# Refining a minibinder against a Penicillium PRELI/MSF1 domain-containing protein

The target, a PRELI/MSF1 domain-containing protein from Penicillium: MKVFSSACTFDYSWDEVSTANWRKYCPWNDKVTHVVGVDTLSRTVDPSTGILRTERLITCNQSVPQWVLTLLGGTTTSHVYEVSYVDPVSKKVTMCSNNLTWSNVLNVRETVTYQPSSIDPSATTQFTQEAKITALCGGWQKIKNKVEEASVERFRENAKIGREGFETVLEMSRRVFGEQRDLEKQKL

The starting 68-residue minibinder: MRYRLYLYRLDDDHFILFLIDDDGDDLYEEFEGPLEDVRDIIDYYRDYFGDNLDEYRYYDLRFFRYRF

A model of the two together, with the target as the first chain:
Amino acid sequence: MKVFSSACTFDYSWDEVSTANWRKYCPWNDKVTHVVGVDTLSRTVDPSTGILRTERLITCNQSVPQWVLTLLGGTTTSHVYEVSYVDPVSKKVTMCSNNLTWSNVLNVRETVTYQPSSIDPSATTQFTQEAKITALCGGWQKIKNKVEEASVERFRENAKIGREGFETVLEMSRRVFGEQRDLEKQKL
Amino acid sequence: MRYRLYLYRLDDDHFILFLIDDDGDDLYEEFEGPLEDVRDIIDYYRDYFGDNLDEYRYYDLRFFRYRF
């Protein structure tokens, strides 16, 4: 098992981030064109805490060169399972996800959090990300270690791209909806 | 002697190839690189080993790209 950890601060309020998070797979995000389906499996609110729990199935479809499919076989569809918790009292979003496709070959478990940043709690949001990556290659420890190391490196690089994509969603959300909020603030 | 080829795809142009000696259960070749280089290496070993390269596995693991 290898672990990737990352943290950053978005120059957006937690209200902006928690709302925009539901749009991260929208067409504004050109970094997620491989996502072809997002299905809400359940959504419930705990009446005692107000915590919103959402389960989603994320479907990815990616092209594979025909010579790869012909020679090696394989599929062009993959699935990721996601559970999220929105706590409106503590202002915390927690997202836990794992791959369903090839989970017996490579298991990736990700935990993401969004909270108001101590730098400026009303205007900035702290993001944290942790991924636990385990390769399963029978008794082949050398293959396991190499696949885990390369997967952590790829996850690190893709996490940067994912942040760029979400930043675009945040920027577009602010542009489309932020003017109305600013006018409302001025009236208060 | 028999060989197995395992191909892992971690991103659009990021592959890891393992060539395994089936009789010794030992790693013969390990390569990490782009699709074009991997294709050349596969073609080389298919020609070199012929019928002794008799098992292929492909794992497309590109679901990392969308995690945030």

The binder's strands lay against a target helix bearing Ile143, Lys146, Val147 and Arg154, while its helix and parts of its sheet covered a hydrophobic target patch around Trp67, Leu71 and Leu72. Its C-terminal loop reached along the target's sheet, past Leu106, Val108 and Glu110.

All structures and outcomes here were computed, and none has been tested experimentally. Each candidate was made from, and compared with, the parent sequence, meaning the best design up to that point.

## 1. Positions 9, 20 and 35

Mutating arginine 9 to glutamine, isoleucine 20 to valine and leucine 35 to glutamate made predicted binding stronger. Like the leucine, Glu35 rested against target Trp67, but it added a hydrogen bond there and reached target Pro65. Val20 kept target Trp140 and lost Ile143, while position 9 remained peripheral. A carboxylate suits the NH of a tryptophan ring, although its contribution was not isolated. All three mutations were carried forward.

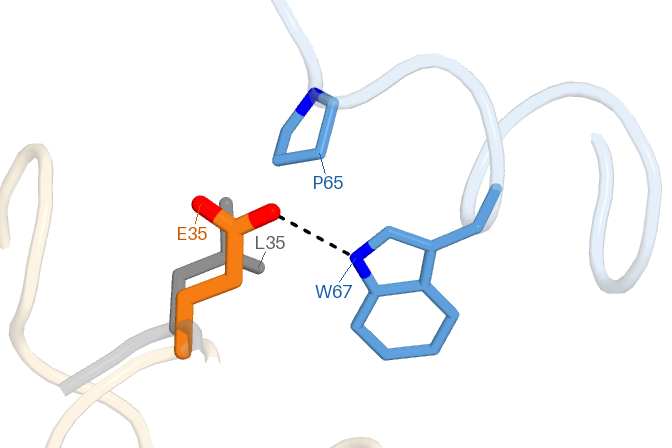
Leucine 35 to glutamate, with the old side chain in gray, the new one in orange, and target Pro65 and Trp67 in blue. In every panel, a dashed line is a polar contact in that particular model; a bond that most other predictions lack is treated as absent in the text.

## 2. Positions 7, 39 and 62

With leucine 7 to valine, arginine 39 to phenylalanine and arginine 62 to asparagine, the candidate was predicted to bind more weakly. Val7 and Phe39 retained their target partners, Leu72 and Trp67. Arg62 had hydrogen-bonded to target Gln62 and the Ser63 backbone, whereas the shorter asparagine only grazed Gln62, one plausible source of the loss.

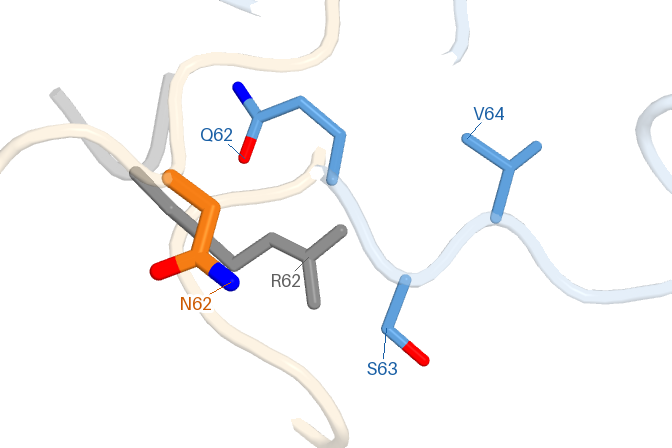
Arginine 62 to asparagine, beside target Gln62, Ser63 and Val64.

## 3. Positions 11, 67 and 68

Together, aspartate 11 to glutamate, arginine 67 to histidine and phenylalanine 68 to tyrosine were predicted to be deleterious. Glu11 lost the salt bridge to target Arg154 despite keeping its charge, suggesting that length mattered. His67 replaced salt bridges to target Glu82 and Glu110 with a hydrogen bond to Glu110. Tyr68 gained a hydrogen bond to target Gln129 but left Lys24 and Phe166. Any of these changes could have contributed.

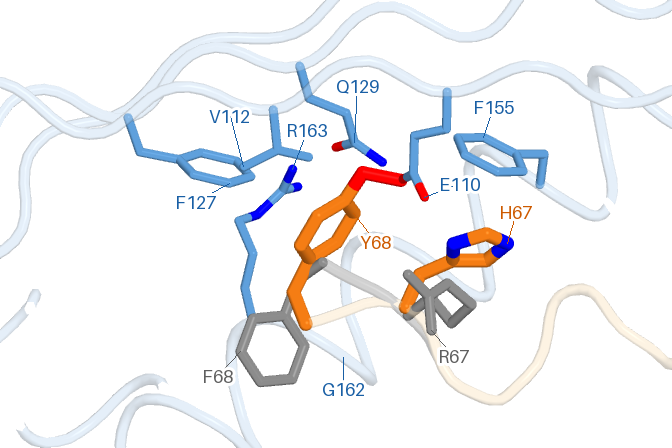
Phenylalanine 68 to tyrosine and arginine 67 to histidine, among target Glu110, Phe127, Gln129 and Phe155.

## 4. Positions 56, 58 and 67

This candidate combined tyrosine 56 to lysine, tyrosine 58 to phenylalanine and arginine 67 to phenylalanine, and was predicted to bind worse. Lys56 and Phe58 held the same contacts on the target's hydrophobic patch. Phe67 exchanged arginine's salt bridges and hydrogen bonds for broad packing that included target Val80, Val108 and Phe155. The contacts did not single out a cause.

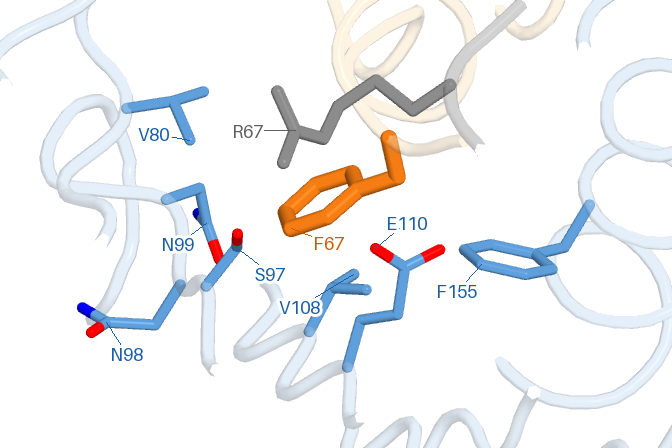
Arginine 67 to phenylalanine, with target Val80, Ser97, Val108, Glu110 and Phe155.

## 5. Position 58

On its own, tyrosine 58 to phenylalanine weakened predicted binding. Both rings lay against target Val64, Val68 and Leu72, so their contacts left the preference for the hydroxyl unexplained. The mutation may also have contributed to the result of candidate 4.

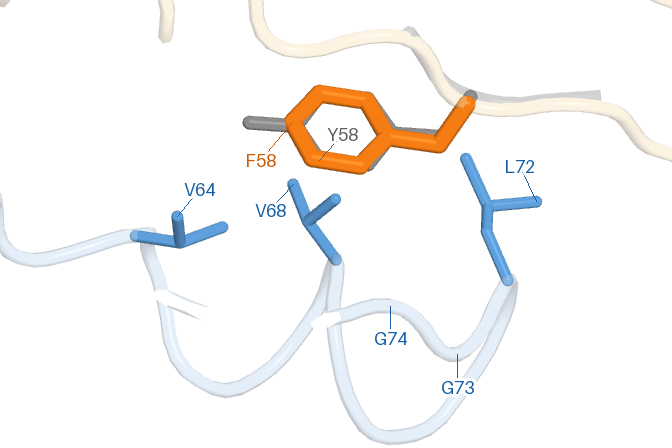
Tyrosine 58 to phenylalanine, near target Val64, Val68, Leu72, Gly73 and Gly74.

## 6. Position 15

Phenylalanine 15 to methionine was predicted to be deleterious. The ring had only brushed target Pro65, and methionine settled against target Trp67, but elsewhere the binder lost contacts with target Ile143, Leu106 and Ser97. The rigid ring may have supported the binder's own fold better than a flexible chain.

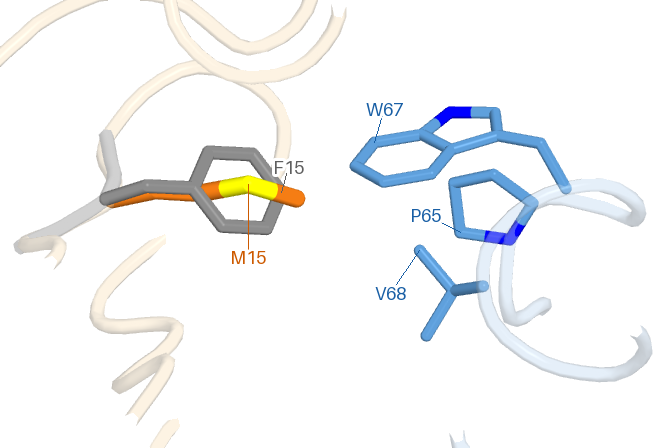
Phenylalanine 15 to methionine, beside target Pro65, Trp67 and Val68.

## 7. Positions 8, 30 and 35

After tyrosine 8 to phenylalanine, glutamate 30 to histidine and glutamate 35 to arginine, predicted binding was far weaker. The binder could not be placed reliably, so its new contacts were unknown. In the parent sequence, Tyr8 met target Val105, Ile143 and Val147, Glu30 lay near target Lys146, and Glu35 hydrogen-bonded to target Trp67. Arginine's side chain cannot accept that bond, and losing both acids may also have hurt.

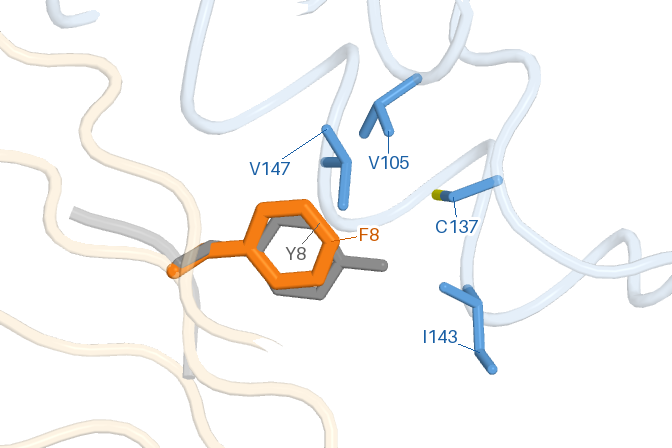
Tyrosine 8 to phenylalanine, with target Val105, Cys137, Ile143 and Val147.

## 8. Position 7

The candidate carrying leucine 7 to glutamate was predicted to bind more weakly. Leucine had rested on target Leu72, whereas glutamate lay against target Trp67. A carboxylate is costly to remove from water, and unlike Glu35, this one gained no hydrogen bond to the target in return, which probably counted against it.

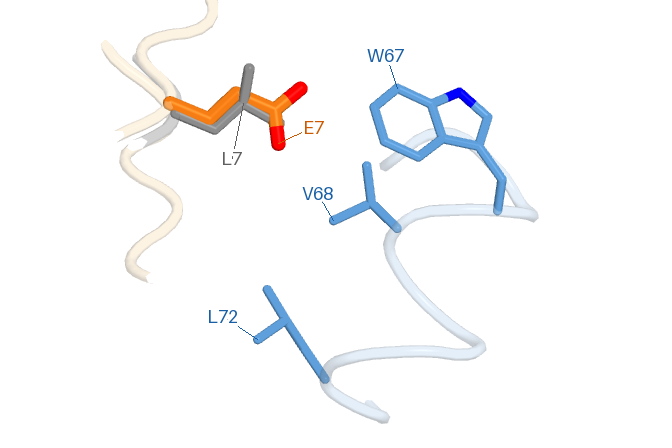
Leucine 7 to glutamate, next to target Trp67, Val68 and Leu72.

## 9. Position 27

Changing leucine 27 to arginine made predicted binding much weaker. Leucine had skimmed target Trp140, and arginine found no lasting partner. The salt bridge to target Lys146 passed from binder Glu32 to Glu30. These shifts hardly explained so large an effect, but repulsion from the target's lysine-rich helix was a possibility.

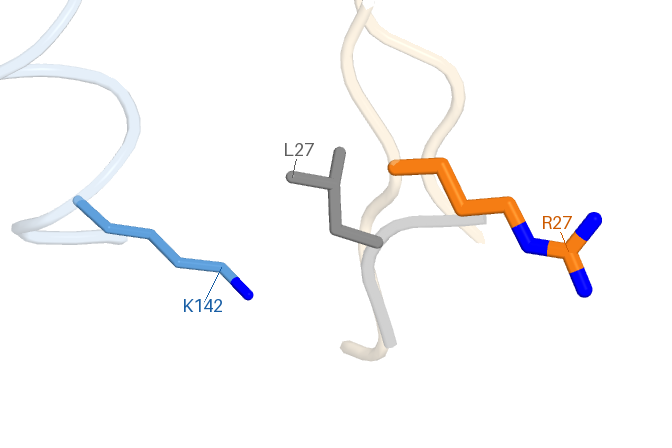
Leucine 27 to arginine, near target Lys142.

## 10. Positions 6, 15 and 63

Tyrosine 6 to glutamate, phenylalanine 15 to methionine and phenylalanine 63 to tyrosine gave a candidate predicted to bind worse. Glu6 scarcely reached target Ile143, and Met15 again met target Trp67. Tyr63 added a hydrogen bond to target Asn99 but lost Leu106. Since Met15 had been unfavorable alone, the effects of the other mutations remained unclear.

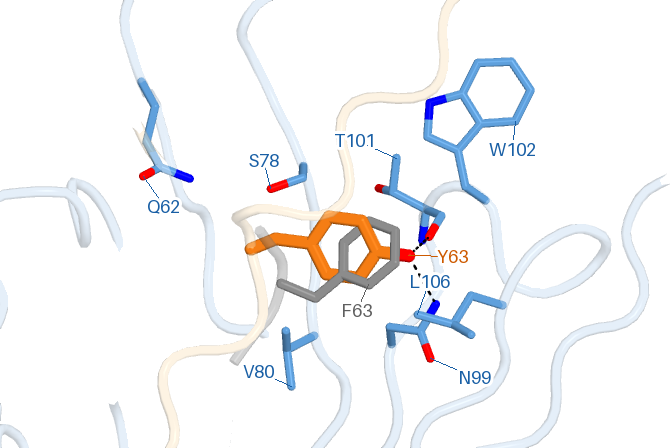
Phenylalanine 63 to tyrosine, among target Asn99, Thr101, Trp102 and Leu106.

## 11. Positions 7, 56 and 62

The combination of leucine 7 to proline, tyrosine 56 to phenylalanine and arginine 62 to aspartate was predicted to be deleterious. Pro7 and Phe56 still touched target Leu72, but the binder shifted, and position 62 traded target Gln62 and Ser63 for hydrogen bonds to His34 and Asn158. Proline, which lacks a backbone NH, may have disturbed the first strand, or the charge reversal may have redirected the loop.

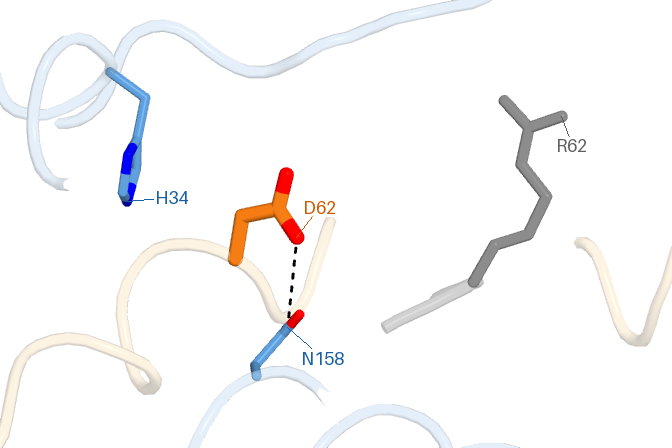
Arginine 62 to aspartate, with the old binder laid onto the new pose, beside target His34 and Asn158.

## 12. Position 26

With aspartate 26 to lysine, the design was predicted to bind far worse. Aspartate had made only glancing contact with target Trp140, and lysine made none that persisted, so direct contacts offered little explanation. As at neighboring position 27, the binder loop became more positive, suggesting an electrostatic cost or a change in loop shape.

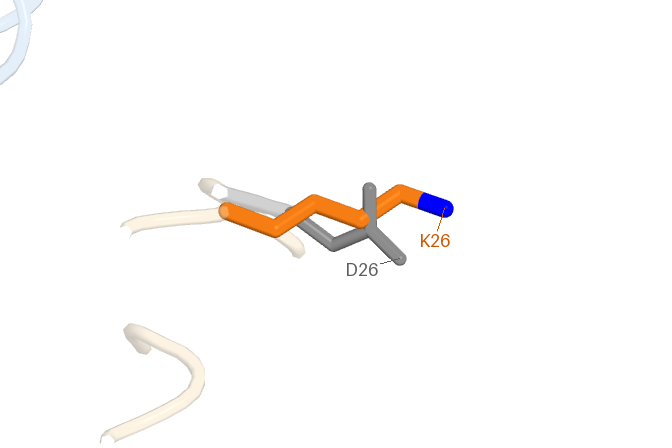
Aspartate 26 to lysine, with no target residue close enough to be drawn.

## 13. Positions 39, 64 and 66

Arginine 39 to lysine, phenylalanine 64 to valine and tyrosine 66 to tryptophan together left predicted binding far weaker. Lys39 stayed on target Trp67. Val64 gave up the target's sheet and Phe155 for Arg154 and a backbone hydrogen bond to Asn158, while Trp66 moved from around target His34 to Tyr25, Ile58, Cys60 and Val80. Binder Arg62, Arg65 and Arg67 all lost hydrogen bonds, pointing to an unfavorable rearrangement of the C-terminal loop.

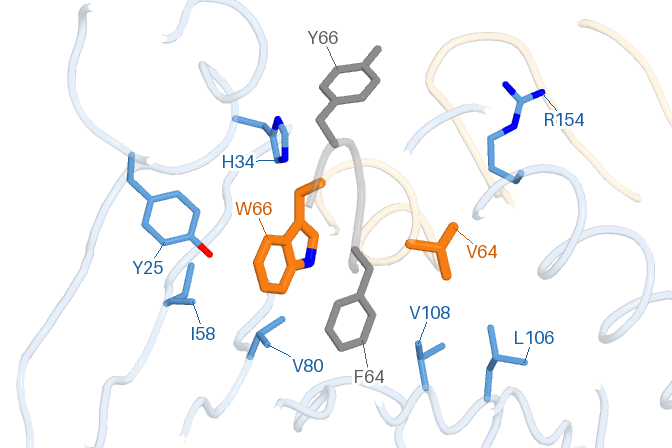
Tyrosine 66 to tryptophan and phenylalanine 64 to valine, with target Tyr25, His34, Ile58, Val80 and Arg154.

## 14. Positions 6, 7 and 46

A candidate with tyrosine 6 to methionine, leucine 7 to isoleucine and arginine 46 to lysine was predicted to bind more weakly. Position 6 had no stable partner before or after. Ile7 met target Trp67 in place of Leu72, and Lys46 largely lost arginine's contact with target Leu71. These conservative mutations may have left the two target leucines less well covered.

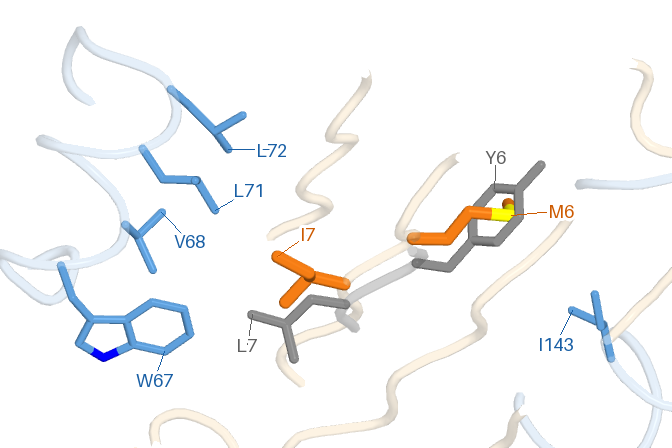
Leucine 7 to isoleucine and tyrosine 6 to methionine, with target Trp67, Val68, Leu71, Leu72 and Ile143.

## 15. Position 64

With phenylalanine 64 to leucine, the design was predicted to bind more tightly. The ring had lain mainly on the target's sheet, including Val80, Ser97 and Val108. Leucine kept target Phe155, met Leu106, Ser151 and Arg154, and made a backbone hydrogen bond to Asn158. Valine had made that bond too in candidate 13, so leucine's advantage may lie in spanning the target's sheet and helix. The mutation joined the parent sequence.

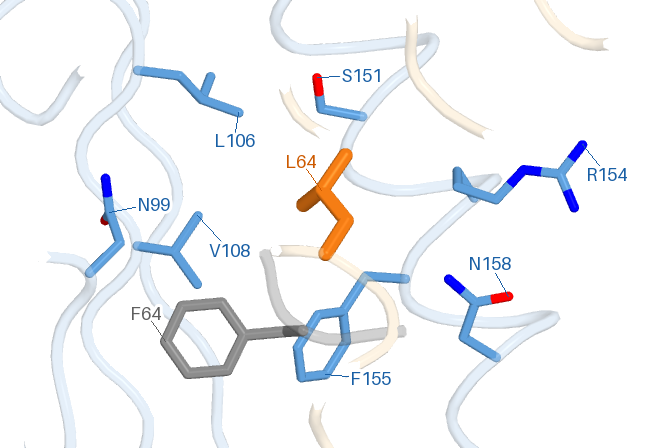
Phenylalanine 64 to leucine, among target Leu106, Ser151, Arg154, Phe155 and Asn158.

## 16. Position 67

Tried alone, arginine 67 to phenylalanine was predicted to be roughly neutral. The salt bridge to target Glu110 gave way to packing across the target's sheet and Phe155, as in candidate 4. The added nonpolar contact apparently offset the lost charge pair. The parent sequence kept its arginine.

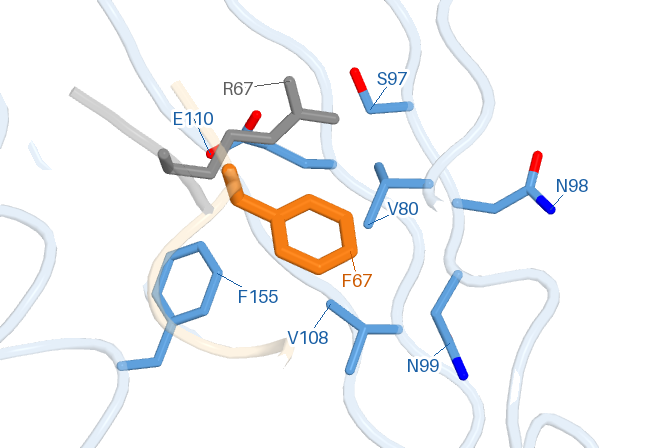
Arginine 67 to phenylalanine, against target Val80, Asn99, Val108, Glu110 and Phe155.

## The resulting design

The best design was candidate 15: MRYRLYLYQLDDDHFILFLVDDDGDDLYEEFEGPEEDVRDIIDYYRDYFGDNLDEYRYYDLRFLRYRF

It carried arginine 9 to glutamine, isoleucine 20 to valine, leucine 35 to glutamate and phenylalanine 64 to leucine. It was predicted to bind far better than the starting design, and its interface was modelled with confidence.

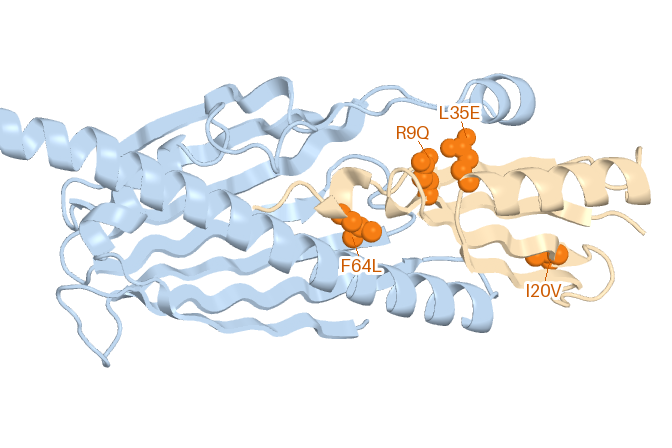
The whole final complex, with the target in pale blue, the binder in pale orange, and side chains that differ from the start as orange spheres.

## What this target wants from a binder

At the target's hydrophobic patch, the predictions favored binder Leu7 and Tyr58, with Tyr56 and Arg46 alongside. Binder Glu35 supplied a hydrogen-bond acceptor for target Trp67, though it was favored only as part of a group.

Along the target's lysine-rich helix, the preferred design used aromatic Tyr8 and Phe18 to cover target Ile143 and Val147, and acidic Asp11 and Glu32 to pair with target Arg154 and Lys146. Binder positions 18 and 32 were never varied.

In the binder's C-terminal loop, the predictions favored leucine at 64, with phenylalanines retained at 63 and 68 and a hydrogen-bonding arginine at 62. Position 67 accepted either arginine's salt bridge or phenylalanine's packing.

The predictions argued against glutamate at binder position 7, methionine at 15, phenylalanine at 58 and, most strongly among single mutations, basic side chains at 26 or 27, even though those positions had scarcely touched the target.